Point mutations in an antibody Fv modelled against a HicA family toxin

The starting design was an antibody Fv that sat across a helical face, and the neighbouring loops, of its target, an addiction module toxin of the HicA family. Binding was never measured, and all structures and outcomes described here are computational predictions.

Target sequence: MNRLPVISGKELCRTLEKIGYFIDHQTGSHIILRHESPPYRRLTVPDHKEIAKGTLRAIIRQAGLTVEEFKELLL

Starting design: VH: QVQLQESGAGLVKPSETLSLTCGVAGGSISGYVWSWIRQPPGKGLEWIGEILFGGITHYNPSLKSRVTISVDTSKSQFSLKLSSVTAADTAVYYCARGELDENLDMAFAYWGQGTLVTVSS VL: DIQMTQSPSILSASVGDRVTITCRASQSDVDSVAWYQQKPGKAPTLVIYDTSKLYSGVPSRFSGTESGTEFTLTISSLQPDDFATYYCQQGYDTPFTFGQGTKLEIK

Structure prediction before any mutation:
Amino acid sequence: MNRLPVISGKELCRTLEKIGYFIDHQTGSHIILRHESPPYRRLTVPDHKEIAKGTLRAIIRQAGLTVEEFKELLL
Amino acid sequence: QVQLQESGAGLVKPSETLSLTCGVAGGSISGYVWSWIRQPPGKGLEWIGEILFGGITHYNPSLKSRVTISVDTSKSQFSLKLSSVTAADTAVYYCARGELDENLDMAFAYWGQGTLVTVSS
Amino acid sequence: DIQMTQSPSILSASVGDRVTITCRASQSDVDSVAWYQQKPGKAPTLVIYDTSKLYSGVPSRFSGTESGTEFTLTISSLQPDDFATYYCQQGYDTPFTFGQGTKLEIK
Repeated sequence: MNRLPVISGKELCRTLEKIGYFIDHQTGSHIILRHESPPYRRLTVPDHKEIAKGTLRAIIRQAGLTVEEFKELLL
Repeated sequence: QVQLQESGAGLVKPSETLSLTCGVAGGSISGYVWSWIRQPPGKGLEWIGEILFGGITHYNPSLKSRVTISVDTSKSQFSLKLSSVTAADTAVYYCARGELDENLDMAFAYWGQGTLVTVSS
Repeated sequence: DIQMTQSPSILSASVGDRVTITCRASQSDVDSVAWYQQKPGKAPTLVIYDTSKLYSGVPSRFSGTESGTEFTLTISSLQPDDFATYYCQQGYDTPFTFGQGTKLEIK
């Protein structure tokens, strides 16, 4: 099984768009995503070239995904 | 020092819904991850699911369609509903507070005493 | 799902013995484990988290190590209070999973 890769904030946003998130706006170095379906969940993604592994894992959990589901979305 | 206490009916009929509440005392319910874990008599531990701060839930896929976990911050309680129970759901049910380590891995330092729920006609 | 395979299922030992219990993760992504002690009729209690860190109040005779996907709990000099069932647990990804347990019995 592949380990969780190092990705950028922009790559994370593109991946989350596959499950119904879209970029709402950006505040400084943080990209704000919203989900298109109720309850219109929000996520904050750092606009970094490399997201820290712990931060990535926290965002994956807040998006309602397992790490395995997220890896599948990256394919 | 946080203290957890499970409550609810100890006997549930097949096909009905198991419903438990965990009371949280001596600490805040907000800002933490709350889990339900069960143990069939004489067997190992099975994680049922969790509710994160912000209301996000993750459920064990083996139970996902039957599980609902919710939080009531005004009562300092969180709850488990498990629908359509069978004898296989007979177990001691624990509530627990999740603790994230430095790597953001989950462990459980605070457990309730456990409550036996028997599924029988 | 990440499987945690624990061995042995039953371990017989005497007071003063050095004992080891192993737990193998099915995925290399698992970077740490927690270890729990459970006595009959009681909830589990946390012994070790993050593979090797002693939880508050746990005696220093307990230790944890890892090698690859194998994680080991060691009790360096077994005491009467240590006879219990032990579980490992991965907290890397949901569903969080436990090993099947090791019953540590008096010989």

Residues are numbered sequentially along each chain, and those of the binder are marked VH or VL. Target R61 lay at the centre of the site, forming a salt bridge with VH E50 and lying against VH L52 and H58. One helical turn away, target R57 paired with VH D105 and met VL Y92. VH I56 rested on target R41 and Q62, VL D93 hydrogen-bonded to the backbone of target V67 and E68, and CDR-L1 reached the target's N-terminus.

1. VH D105S replaced the CDR-H3 aspartate that formed a salt bridge with target R57. The mutant scored below the starting design. It could not be placed on the target with confidence, so its contacts were unknown; serine may have given up the charge pair while offering nothing in exchange.

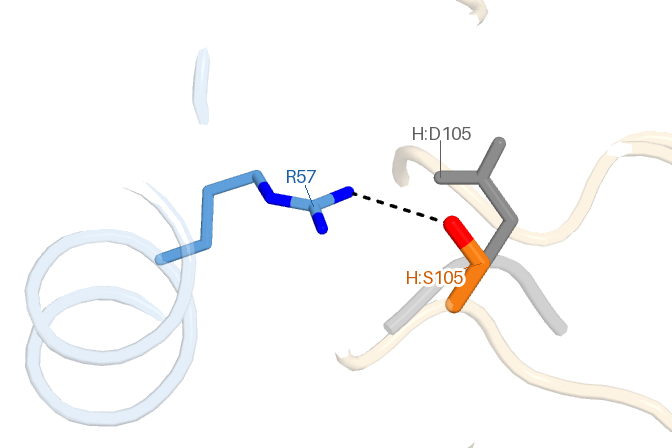
VH D105S beside target R57, with the old side chain in gray, the new one in orange and the target in blue. Throughout, dashed lines are the polar contacts of just the one model drawn; the text follows the consensus of the predictions, so the two can differ.

2. VH V33Y put an aromatic ring in CDR-H1, where valine only grazed target R61. This was predicted to be damaging. No reliable binding mode emerged, perhaps because tyrosine crowded the residues gathered around that arginine.

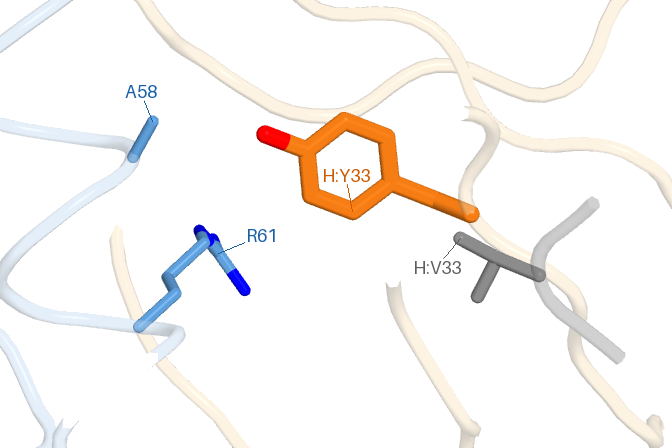
VH V33Y with target A58 and R61.

3. VH H58Y altered a CDR-H2 histidine that lay against target R61 and G64 and hydrogen-bonded to the backbone of the former. The mutation was predicted to weaken binding. The modelled complex was too uncertain to show why, although the longer tyrosine may have fitted poorly against the target backbone.

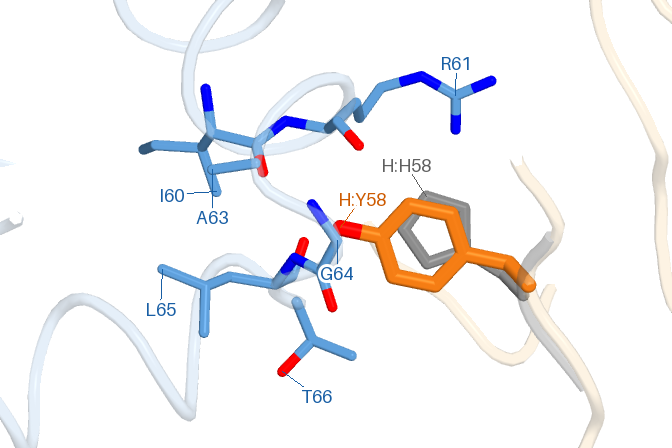
VH H58Y superposed on the earlier design's pose, near target R61, G64, L65 and T66.

4. VL T94W enlarged a CDR-L3 residue that made marginal contact with target R61 and T66. The mutant was expected to be a weaker binder. Its position on the target was unresolved, and a lack of room for the bulky indole was one plausible cause.

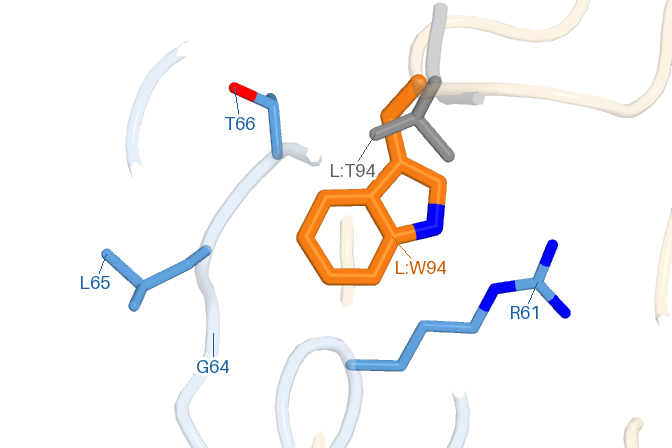
VL T94W among target R61, G64, L65 and T66.

5. VL F96R introduced a positive charge in CDR-L3, where phenylalanine brushed target R61. It scored below the starting design and yielded no dependable model of the complex. An arginine here could have repelled target R61 or competed with it for VH E50.

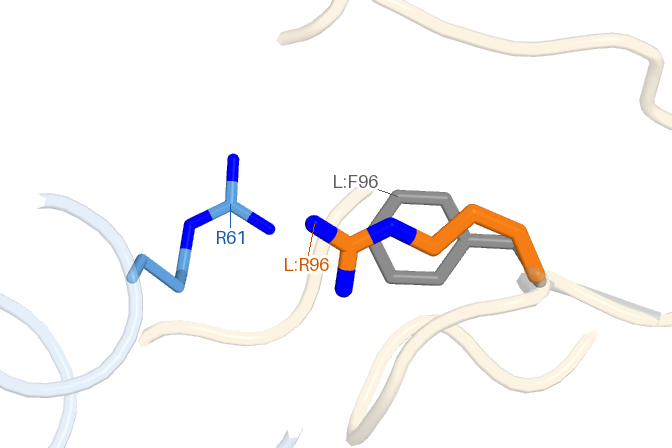
VL F96R superposed on the earlier design's pose, beside target R61.

6. VL T94A shortened the threonine at the fringe of target R61 and T66. The mutation was predicted to be tolerated, but brought no advantage and was not kept. Alanine retained only a faint contact with target T66. Together with the tryptophan mutant, this suggested that the position contributed little and had limited space.

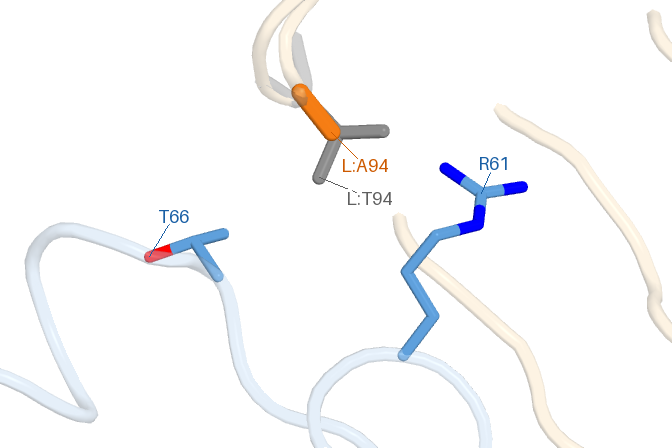
VL T94A with target R61 and T66.

7. VH D105E lengthened the acidic partner of target R57 by one methylene group. This was predicted to be damaging, and the Fv had no well-defined placement. Negative charge alone was apparently not enough to satisfy this position.

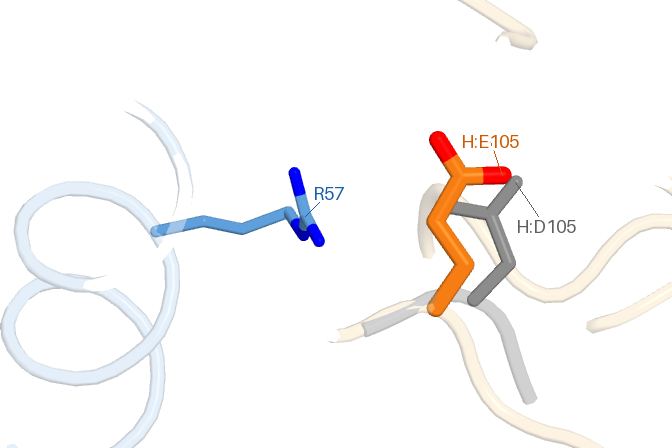
VH D105E next to target R57.

8. VH D105V exchanged the same salt-bridging aspartate for a small, branched hydrophobic residue. The mutant scored far above the starting design and became the working design. Valine settled against target G54 and A58, and its backbone hydrogen-bonded to target R61. Nearby contacts shifted: VH E102 engaged target G54 and T55, and VH L52 reached target Q62, while VH N103 and L104 released target R57 and G54, respectively. Glycine and alanine leave a shallow nonpolar patch on a helix, and covering it was probably worth more than the salt bridge.

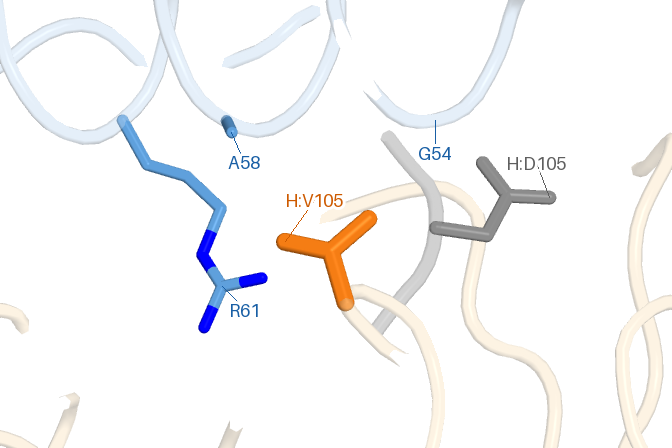
VH D105V with target G54, A58 and R61, the earlier binder superposed on the mutant's pose.

9. VH F53Q placed a polar amide in CDR-H2, where phenylalanine scarcely reached target Q62. The mutation was predicted to be advantageous and was carried forward. The backbone of VH Q53 hydrogen-bonded to target Q62, against which VH I56 also came to rest. Since the new bond used the main chain, the benefit may have come from how the loop sat.

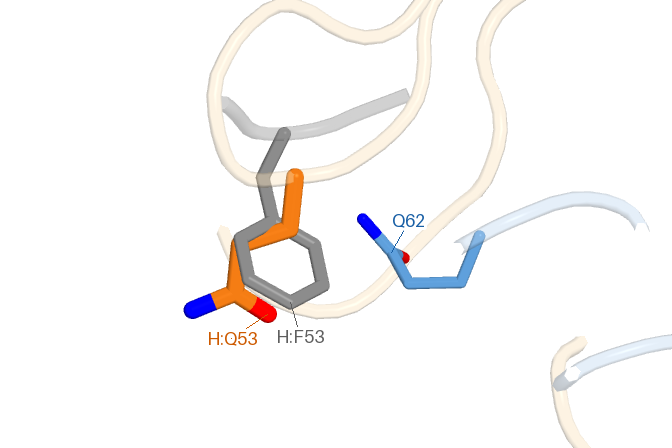
VH F53Q beside target Q62.

10. VH H58R changed the histidine that now lay on target G64 and L65 and still bonded to the backbone of target R61. The mutant was expected to be a much weaker binder than the working design. Arginine made a hydrogen bond to the backbone of target G64, but the histidine's contacts disappeared, as did the bond between VH Q53 and target Q62. A flexible cation near target R61 was probably a poor substitute for a compact ring.

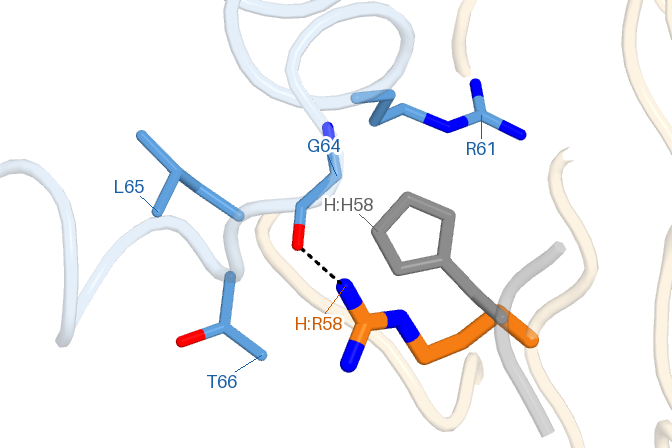
VH H58R with target R61, G64, L65 and T66.

11. VH M106G removed a CDR-H3 side chain that leaned on target R57. This was predicted to strengthen binding, and the mutant became the working design. Glycine itself only skimmed target R61, but VL S32 gained a hydrogen bond to target R57 and VL D29 met target M1. VH Q53 and I56 lost their contacts with target Q62, and VH V105 its backbone bond to target R61. Removing the methionine may have given VL better access to target R57, outweighing these losses.

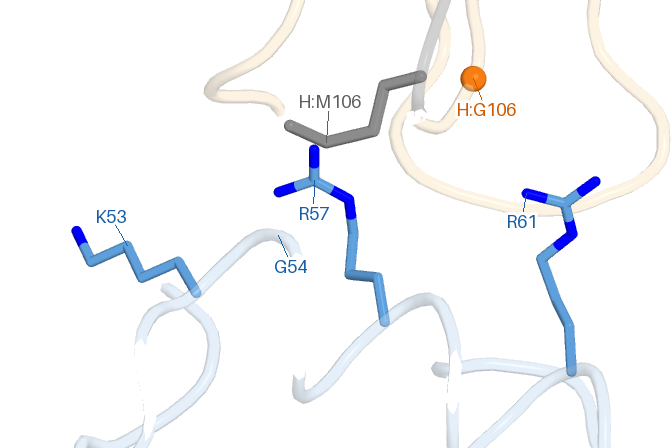
VH M106G among target K53, G54, R57 and R61.

12. VH E102I substituted a hydrophobic residue for the CDR-H3 glutamate that covered target G54 and T55 and hydrogen-bonded to the latter. It scored below the working design. Isoleucine touched only target G54; VH V105 left target G54 and A58, and VL S32 lost its bond to target R57, although VH Q53 regained its bond to target Q62. The glutamate's polar contact probably helped to hold CDR-H3 on the helix.

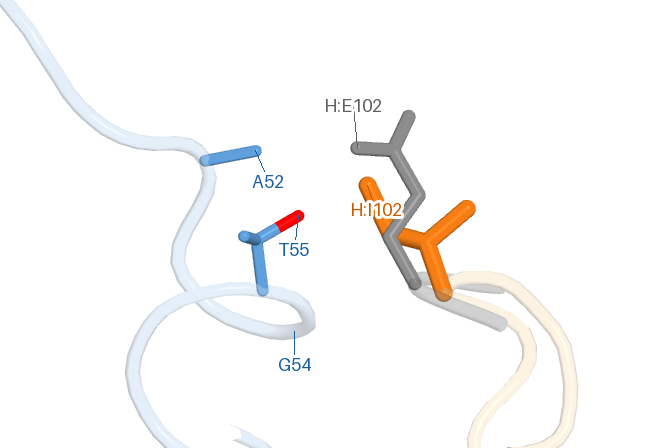
VH E102I with target A52, G54 and T55.

13. VH H58D put a short acidic side chain in place of the ring resting on target G64 and L65. The mutation was predicted to be severely damaging. Aspartate made no lasting contact with the target, and the backbone hydrogen bond from VH G54 to target R41 was lost. The carboxylate was probably too small to cover the loop and ill suited to its backbone carbonyls.

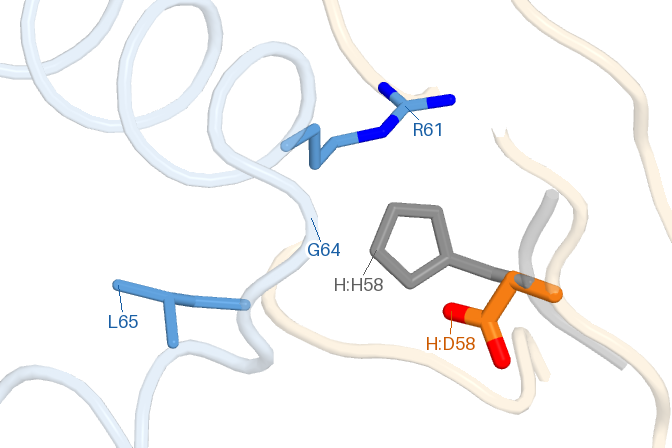
VH H58D near target R61, G64 and L65.

14. VH G54F added a ring to the CDR-H2 glycine whose backbone bonded to target R41. The mutant scored about level with the working design and was not retained. The bond survived, phenylalanine lay along target R41 and R42, and VH I56 reached target G64. These extra contacts may have been too peripheral to matter.

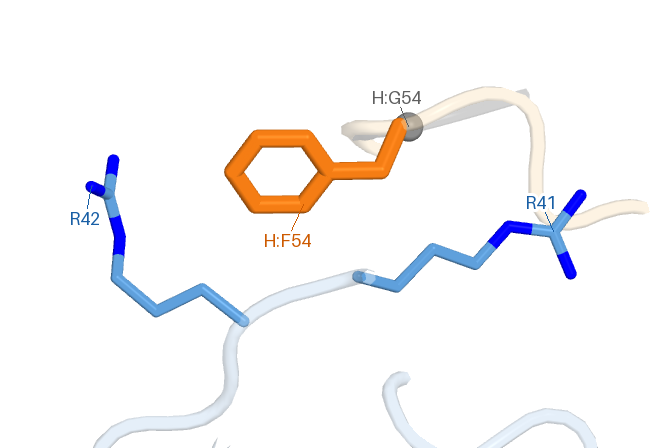
VH G54F beside target R41 and R42.

15. VH G55S modified the adjacent glycine, which made only glancing contact with target R41. The effect was predicted to be neutral, leaving the working design unchanged. Serine hydrogen-bonded to target R41, and VH Q53 and I56 engaged target Q62. However, VH G54 lost its bond to target R41 and the framework residue VL E66 its salt bridge with target R3, so gains and losses appeared to cancel.

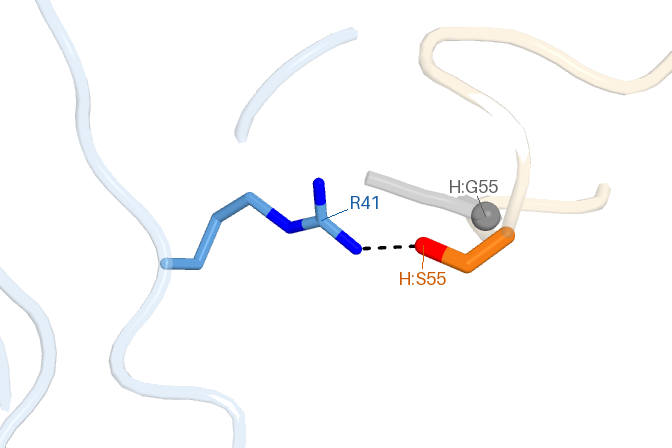
VH G55S next to target R41.

16. VL S32T added a methyl group to the CDR-L1 serine that hydrogen-bonded to target R57. It was predicted to be tolerated without benefit, and serine was kept. Threonine made the same bond, suggesting that either small hydroxyl residue could serve. VH L100 and V105 picked up contacts with target A58 and R57, respectively, and the VL S28 backbone bonded to target R3, all to no evident effect.

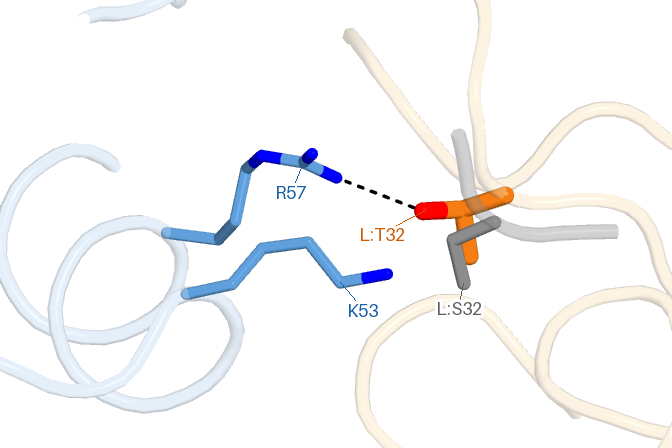
VL S32T with target K53 and R57.

17. VL D29Y replaced a CDR-L1 aspartate that touched target M1 and R3 and formed a salt bridge with target K71. Weaker binding was predicted. Tyrosine lay against target R3 and E68, but the salt bridge was gone, as was the bond from VL S28 to the backbone of target M1. VL D93 also sat close to the like-charged target E68. Aromatic packing seemed unable to make up for the poorer match of charges.

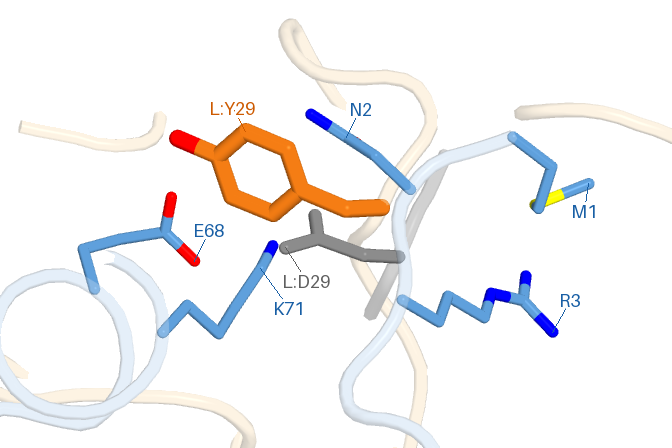
VL D29Y among target M1, N2, R3, E68 and K71.

18. VH H58F exchanged the histidine on target G64 and L65 for a nonpolar ring. The mutant scored on a par with the working design and was not adopted. Phenylalanine spread over target R61, G64, L65 and T66, while VH I56 met target Q62 and G64, and VH L100 met target A58. A flat ring of modest size thus seemed sufficient. Tyrosine's poorer result might have reflected its hydroxyl, but it had been tested in a different background.

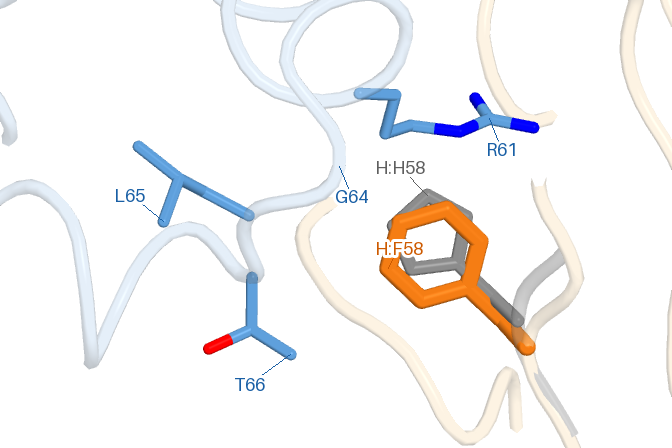
VH H58F with target R61, G64, L65 and T66.

The best design overall carried VH F53Q/D105V/M106G with an unchanged VL. It scored far above the starting design, and its interface was modelled with confidence.

Final design: VH: QVQLQESGAGLVKPSETLSLTCGVAGGSISGYVWSWIRQPPGKGLEWIGEILQGGITHYNPSLKSRVTISVDTSKSQFSLKLSSVTAADTAVYYCARGELDENLVGAFAYWGQGTLVTVSS VL: DIQMTQSPSILSASVGDRVTITCRASQSDVDSVAWYQQKPGKAPTLVIYDTSKLYSGVPSRFSGTESGTEFTLTISSLQPDDFATYYCQQGYDTPFTFGQGTKLEIK

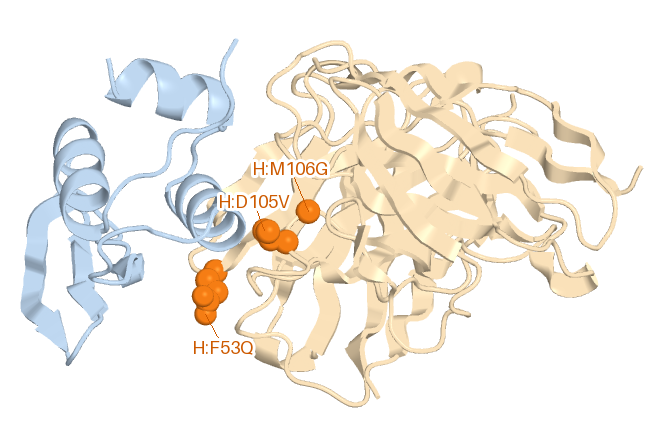
The final complex, with the target in pale blue, the binder in pale orange and the side chains that differ from the start as orange spheres.

Taken together, the predictions favored a binder that covered the target's small helical residues with a nonpolar group and met its basic residues with acids. The largest gain came from valine at VH 105, over target G54 and A58. It was accompanied by glutamate at VH 102, bonding to target T55, and glycine at VH 106, which seemed to leave target R57 open to a small hydroxyl residue at VL 32. In CDR-H2, glutamine was preferred to phenylalanine at VH 53, and histidine or phenylalanine at VH 58 suited target G64 and L65.

Among the acids, VH E50 paired with target R61, VL D31 with target K53 and R57, VL E66 with target R3, and VL D29 with target K71, although only the last pair was probed by mutation. VH L52 and VL Y92 and D93, also unvaried, supplied further packing and hydrogen bonds.

The predictions disfavored large aromatics at VH 33 and VL 94, arginine at VL 96, a charged residue or tyrosine at VH 58, the polar residues tried at VH 105, and hydrophobic replacements for VH E102 or VL D29. Additional contacts around target R41 brought no predicted benefit.